# Minibinder design against a bacterial LAGLIDADG homing endonuclease domain protein

Target sequence: MLADNLISKVDKNEYNLKLFCALLYWCEGSKGSNDVRFTNSDPLLIKTFINVFRKSFIIDENKFRILMHLHGYHDENTQKKFWSNITKIYNFQKTYHKLNSKKRIKEGYQGCITIKYYDVKVLKELKAIYSSFCGNLGAW

Starting minibinder, 65 residues: GSSSSSLNLFIMLMQLAELILKNGRKKSARKLYEPLKKAYEKVDPNEEVAEMYRYMAEKLKKAMQ

The predicted pose of the binder on its target:
Amino acid sequence: MLADNLISKVDKNEYNLKLFCALLYWCEGSKGSNDVRFTNSDPLLIKTFINVFRKSFIIDENKFRILMHLHGYHDENTQKKFWSNITKIYNFQKTYHKLNSKKRIKEGYQGCITIKYYDVKVLKELKAIYSSFCGNLGAW
Amino acid sequence: GSSSSSLNLFIMLMQLAELILKNGRKKSARKLYEPLKKAYEKVDPNEEVAEMYRYMAEKLKKAMQ
Repeated sequence: MLADNLISKVDKNEYNLKLFCALLYWCEGSKGSNDVRFTNSDPLLIKTFINVFRKSFIIDENKFRILMHLHGYHDENTQKKFWSNITKIYNFQKTYHKLNSKKRIKEGYQGCITIKYYDVKVLKELKAIYSSFCGNLGAW
Repeated sequence: GSSSSSLNLFIMLMQLAELILKNGRKKSARKLYEPLKKAYEKVDPNEEVAEMYRYMAEKLKKAMQ
């Protein structure tokens, strides 16, 4: 309740959403790619990223791809449905199944995905935003 | 900036930190400690904000260990 009261006071305009998206990407996004790539196995983190990302930029949905890394016990079609429901992205690249059974997988694990967005200008904008934020941290 | 810009940034960083920590991303959470501290230093004194900051700062400090 205390946090909810303060959160309701935050202005969620386009600038604030872009900053949030860029800082989330700074924390968890791919830094070495030539496109936007967000890799995670946590459905909440994936959902948060894609929702904020769509609100932060002008999106061409045809530029989205999902790459899945699944364990051998996962059914590919089941996991496609799961991740499409969360992301509303339906264009999947080759799915990779782990051939190594050494890793213990907990109940509820849904695989790991990379959301890719093939747009170098958007990637450069994300990087510019969080770099500017980090460089000006003491000034604001 | 608006008179609420410092508070908006602080709240946004609080939301991001909570998200990252709830997902067990301790290494990523470490990045947020200094930004959150500096954002808090710019907010007008307020008991509610101070309680929120203390809570999150303690969680972030634990993640840095």

The site was largely helical and hydrophobic, centred on target Leu19 to Glu28 and flanked by the N-terminus, Asp42 to Thr48, and Phe133 to Trp140. The binder met it mainly through helices 1 and 2. All structures and outcomes here were computed, not measured. Each trial altered the working design, the best binder so far, and changes were carried forward only where stated.

Trial 1. Lys31Trp + Lys38Val changed helix 2. Binder Lys31 had rested on target Trp26 and hydrogen-bonded to its backbone, near the target's own Lys31, while binder Lys38 touched target Leu137. The predicted binding outlook was strongly negative. No reliable complex emerged, possibly because the hydrogen bond was lost, though neither change was tested alone.

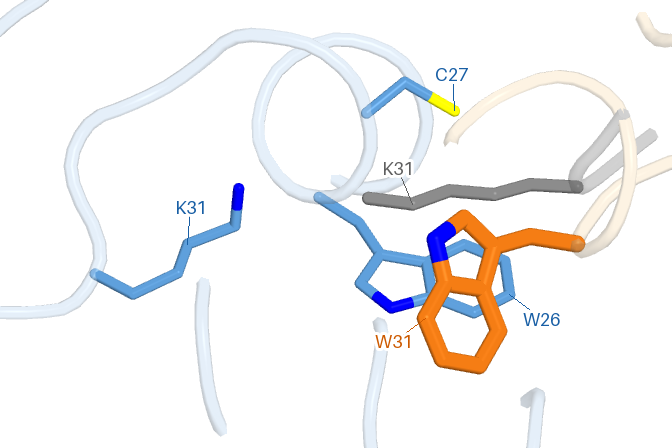
Lys31Trp beside target Trp26, Cys27 and Lys31, with the old side chain gray, the new one orange and target residues blue. Only one of the repeated predictions is pictured each time, with dashes for its possible hydrogen bonds; the description keeps to bonds found in a majority of the models.

Trial 2. Glu34Tyr + Glu51Asp replaced a helix 2 residue that grazed target Leu137 and a helix 3 residue with no lasting contact. The binder was predicted to be about equivalent. Neither new side chain engaged the target, suggesting that both positions were peripheral.

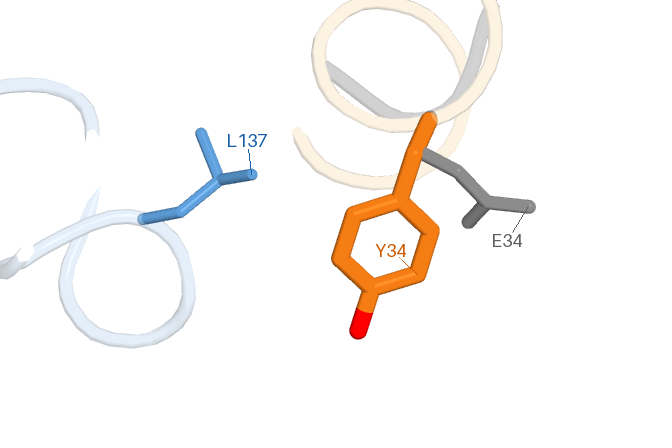
Glu34Tyr beside target Leu137.

Trial 3. Lys31Phe + Lys42Val replaced the helix 2 lysines that hydrogen-bonded to the backbones of target Trp26 and Trp140. Against the working design, the pair lost heavily on predicted binding. No dependable pose was found. Both variants with an aromatic residue 31 had fared alike, hinting that its hydrogen bond mattered, but each carried a second change.

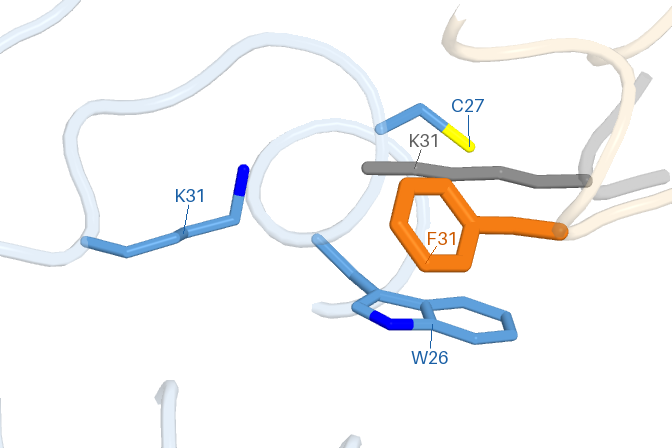
Lys31Phe beside target Trp26, Cys27 and Lys31.

Trial 4. Leu16Ile + Ile20Val altered helix 1, where Leu16 lay against target Phe20, Leu23 and Leu24, and Ile20 against target Glu28. The computed binding outlook was positive, and both changes were kept. Ile16 still touched target Phe20 and Leu23, and Val20 still met Glu28. Binder Met12 gained target Asn16 and binder Gln15 gained Phe20, while some packing around the binder's first loop disappeared. The compact, beta-branched pair may have seated the helix better.

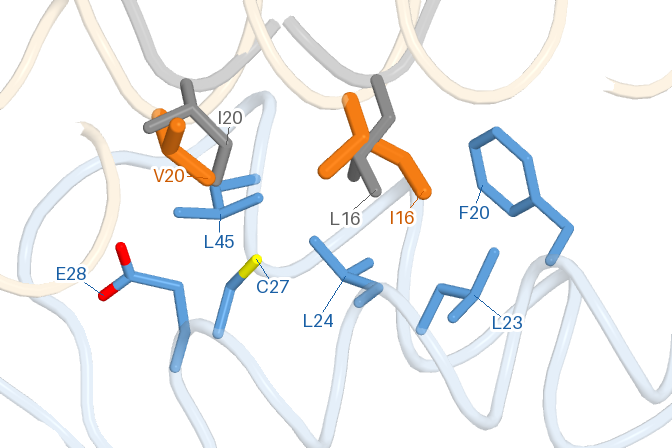
Leu16Ile + Ile20Val beside target Phe20, Leu23, Leu24 and Glu28.

Trial 5. Glu18Ala shortened a helix 1 side chain that brushed target Met1 and Leu2. With it installed, binding was expected to be much the same. Ala18 made no stable contact. A new hydrogen bond from binder Asn23 to target Asp42 may have offset packing lost near the target's N-terminus.

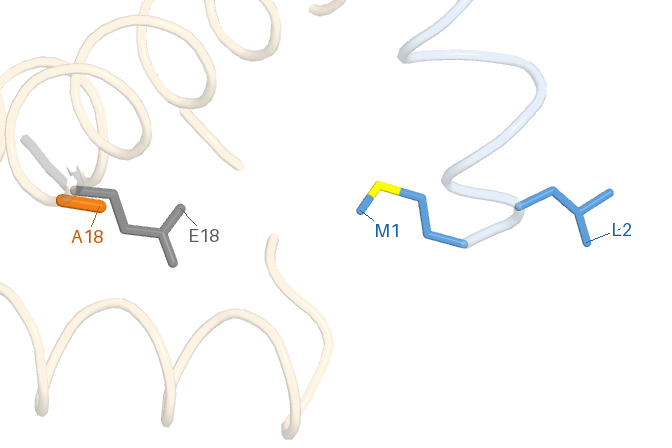
Glu18Ala beside target Met1 and Leu2.

Trial 6. Val20Ala trimmed the helix 1 residue resting on target Glu28. It fell far behind the working design in predicted binding. The binder could not be placed reliably. Since isoleucine and valine both served here, alanine was probably too small to support the packing.

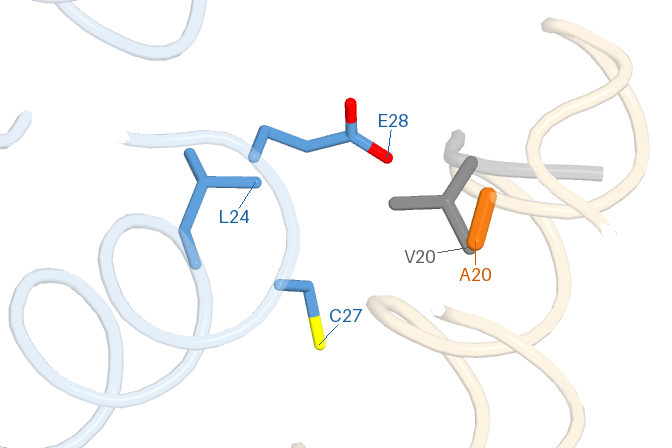
Val20Ala beside target Leu24, Cys27 and Glu28.

Trial 7. Leu32Val changed the helix 2 residue touching target Cys27. The modelled binding outlook was negative. Val32 no longer reached the target, and binder Val20 left target Glu28, although some contacts formed elsewhere. Leucine's extra length seemed necessary to span the gap.

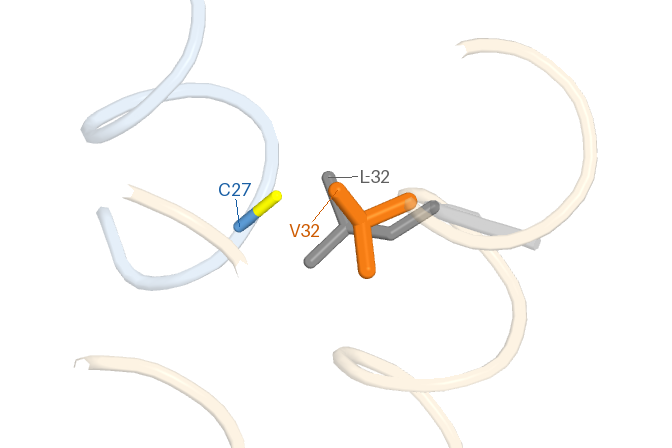
Leu32Val beside target Cys27.

Trial 8. Glu18Leu put a hydrophobic residue where glutamate had skimmed target Met1 and Leu2. The prediction was for a comparable binder. Like alanine, leucine found no steady partner, suggesting that this position contributed little at that stage.

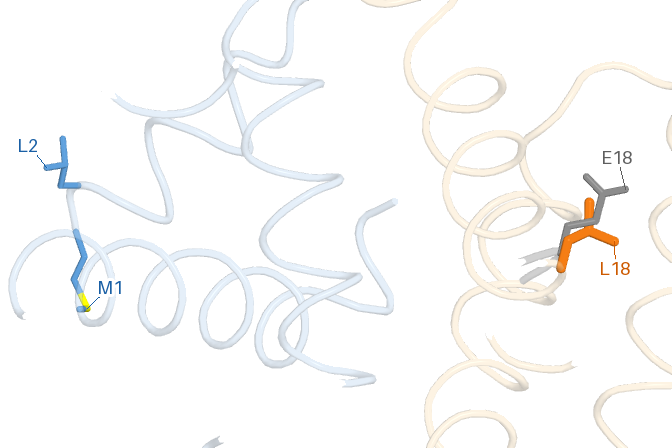
Glu18Leu beside target Met1 and Leu2.

Trial 9. Glu48Asn removed a helix 3 charge that had no persistent target contact. It roughly tied the working design on computed binding. Asn48 also stayed free, which probably explained the tie, despite added packing elsewhere, such as binder Ile16 on target Leu24.

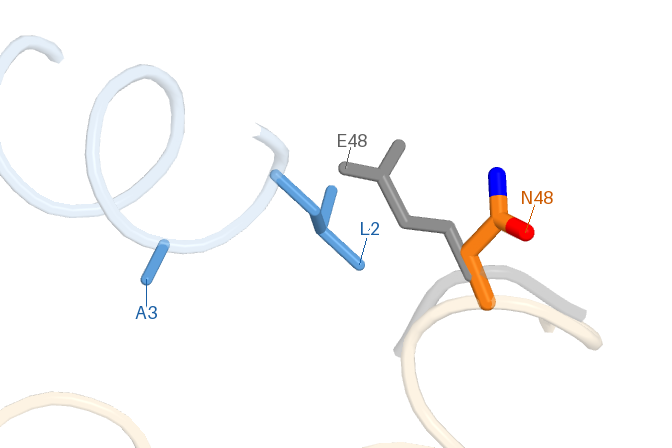
Glu48Asn with target Leu2 and Ala3.

Trial 10. Leu19Ala + Tyr55Asp replaced a helix 1 leucine nestled against target Leu44, Leu45 and Thr48, and a helix 3 tyrosine outside the interface. The predicted binding outlook was sharply negative. Ala19 reached only target Leu45, and binder Met12, Val20 and Met52 each lost packing. An underfilled hydrophobic patch was a plausible cause, but Asp55 might also have disturbed the binder's fold.

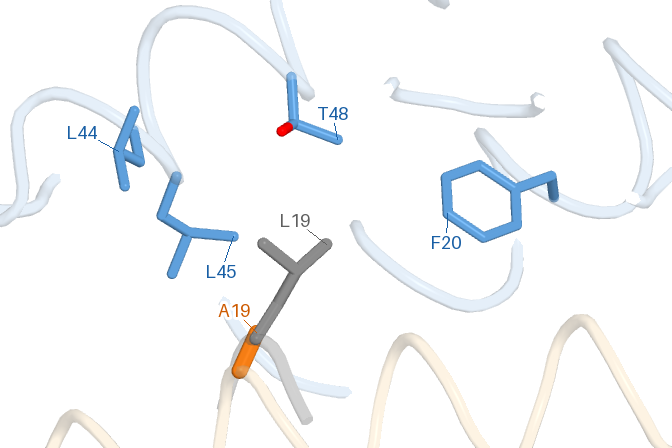
Leu19Ala beside target Leu44, Leu45 and Thr48.

Trial 11. Ile16Phe enlarged the helix 1 residue lying on target Phe20 and Leu23. With it installed, the binder was predicted to be far inferior. No trustworthy pose resulted. A space that accepted leucine and isoleucine was probably too tight for a rigid ring.

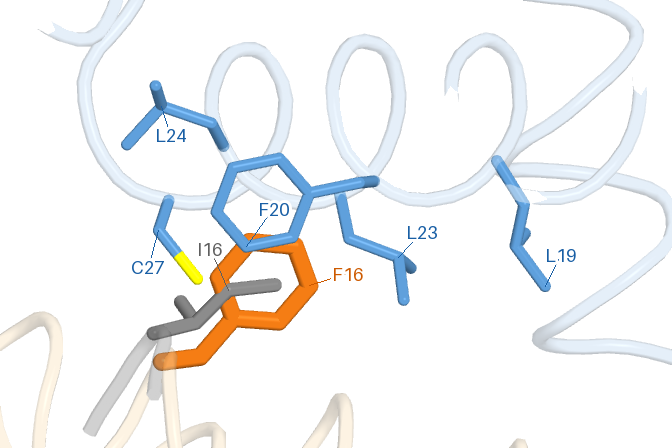
Ile16Phe beside target Phe20, Leu23 and Leu24.

Trial 12. Lys22Arg changed a helix 1 residue salt-bridged to target Asp42. It beat the working design on predicted binding and was carried forward. Arg22 preserved the bridge and also leaned on target Leu44. Its longer side chain and flat guanidinium group likely allowed charge pairing and packing together.

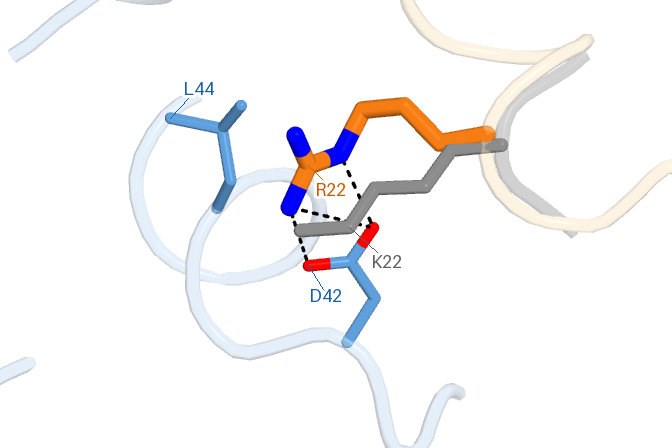
Lys22Arg beside target Asp42 and Leu44.

Trial 13. Leu9Met + Pro35Glu changed two neighbours of target Phe133. Leu9 in helix 1 had also touched target Trp140, and Pro35 in helix 2 target Leu137. The computed binding outlook was strongly negative. Met9 retained only Phe133, binder Lys42 lost its packing on Trp140, and Glu35 added target Trp26. Placing a carboxylate among nonpolar residues may have been costly, though methionine's share was unknown.

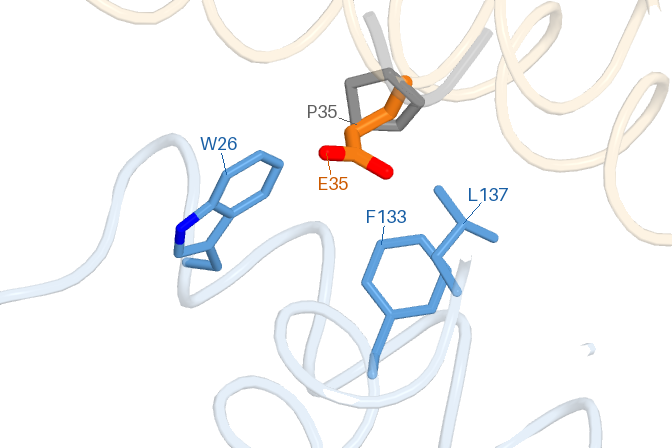
Pro35Glu beside target Trp26, Phe133 and Leu137.

Trial 14. Gln15Thr + Pro35Ala replaced a helix 1 contact with target Phe20 and a helix 2 contact with target Phe133 and Leu137. The binder was expected to be about equivalent. Thr15 added target Ala3, Ala35 traded target Leu137 for Trp26, and binder Leu9 and Lys42 stopped packing against target Trp140. Gains and losses may have cancelled.

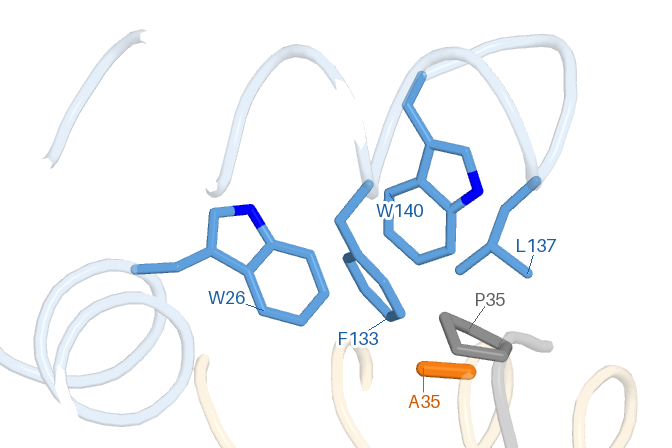
Pro35Ala beside target Trp26, Phe133, Leu137 and Trp140.

Trial 15. Val20Asn + Ser28Met changed the valine against target Glu28 and the helix 2 serine that hydrogen-bonded to that glutamate and to the target's Cys27 backbone. The pair lost to the working design by a wide margin in modelled binding. No convincing complex formed. Polarity at position 20 could have been responsible, as could a bulky methionine unable to make serine's bonds.

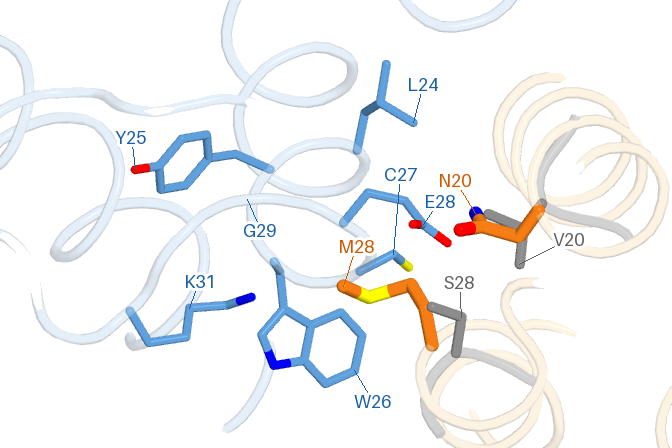
Val20Asn + Ser28Met laid onto the earlier design's pose, beside target Leu24, Cys27 and Glu28.

Trial 16. Asn8His + Met12Lys altered helix 1, where Asn8 grazed target Asp11 and Asn16, and Met12 lay against target Asn16, Leu19 and Phe20. The predicted binding outlook was very poor. The binder's placement became uncertain. Burying lysine's charge in a mostly nonpolar patch was a likely penalty, but histidine could not be cleared.

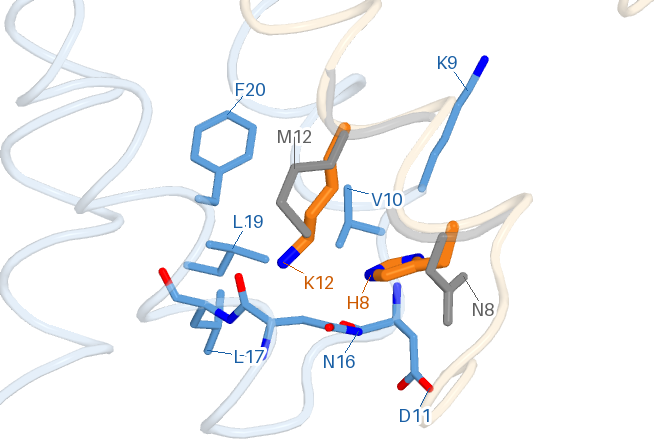
Asn8His + Met12Lys laid onto the earlier design's pose, beside target Asp11, Asn16, Leu19 and Phe20.

Trial 17. Asn8Arg lengthened the residue that lightly touched target Asp11 and Asn16. With it installed, the binder was predicted to be inferior. Arg8 rested against Asp11 and formed a salt bridge with it, so the contacts did not explain the decline.

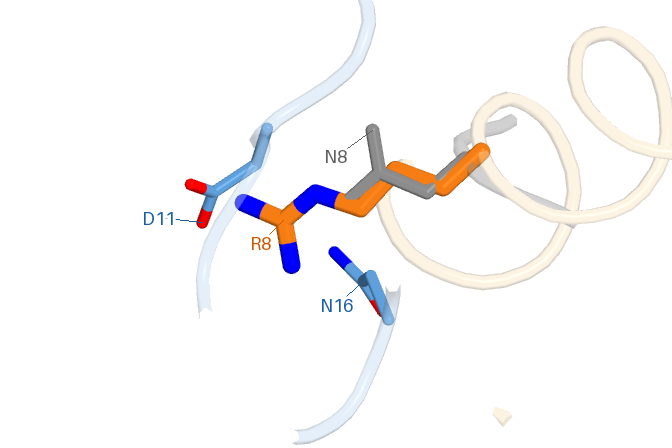
Asn8Arg beside target Asp11 and Asn16.

Trial 18. Met12Ile + Gln15Thr changed two helix 1 residues on target Phe20, with Met12 also touching target Asn16 and Leu19. Against the working design, the pair won on predicted binding and was kept. Ile12 retained Asn16 and Phe20, while Thr15 reached target Ala3 and Ile7 as well as Phe20. Binder Asn8 gained a hydrogen bond to the target's Asp11 backbone. The shorter, branched side chains may have fitted more snugly, although neither was tested alone.

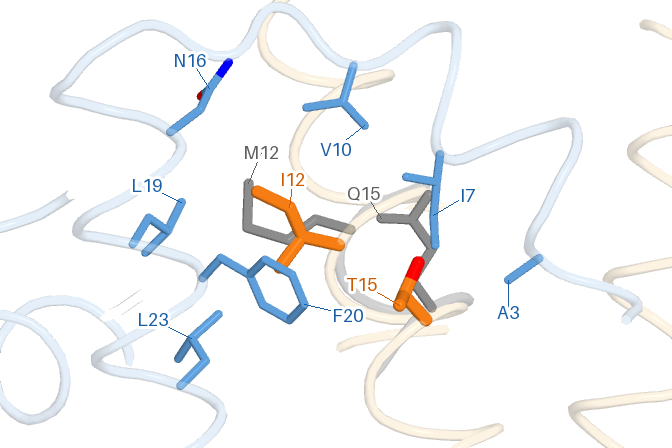
Met12Ile + Gln15Thr beside target Ala3, Ile7, Asn16 and Phe20.

The best design carried Met12Ile + Gln15Thr + Leu16Ile + Ile20Val + Lys22Arg. Its interface was confidently modelled, and its predicted binding was far better than at the start.

Final sequence: GSSSSSLNLFIILMTIAELVLRNGRKKSARKLYEPLKKAYEKVDPNEEVAEMYRYMAEKLKKAMQ

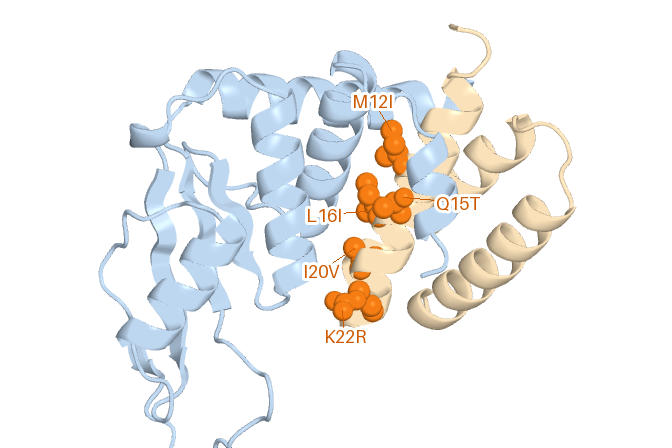
The final complex, with the target pale blue, the binder pale orange and side chains that differ from the start as orange spheres.

Overall, the predictions favored medium-sized, branched side chains along binder helix 1: Ile12, Thr15 and Ile16 around target Phe20, Leu19 on target Leu44, Leu45 and Thr48, and Val20 against target Glu28. Arginine at binder position 22 suited target Asp42 and Leu44. In helix 2, the favored designs retained Leu32 to reach target Cys27, Ser28 and Lys31 for hydrogen bonds to the target backbone, and a small, uncharged residue 35 by target Phe133. Binder positions 18, 34, 48 and 51 tolerated the changes tried, although Glu18 hydrogen-bonded to the target's N-terminal backbone in the final model.

The predictions disfavored phenylalanine at binder position 16, alanine at 20, valine at 32 and arginine at 8. With less certainty, because the changes came in pairs, they also argued against charges at 12 or 35, a small residue at 19, a polar one at 20, a bulky one at 28 and aromatics at 31.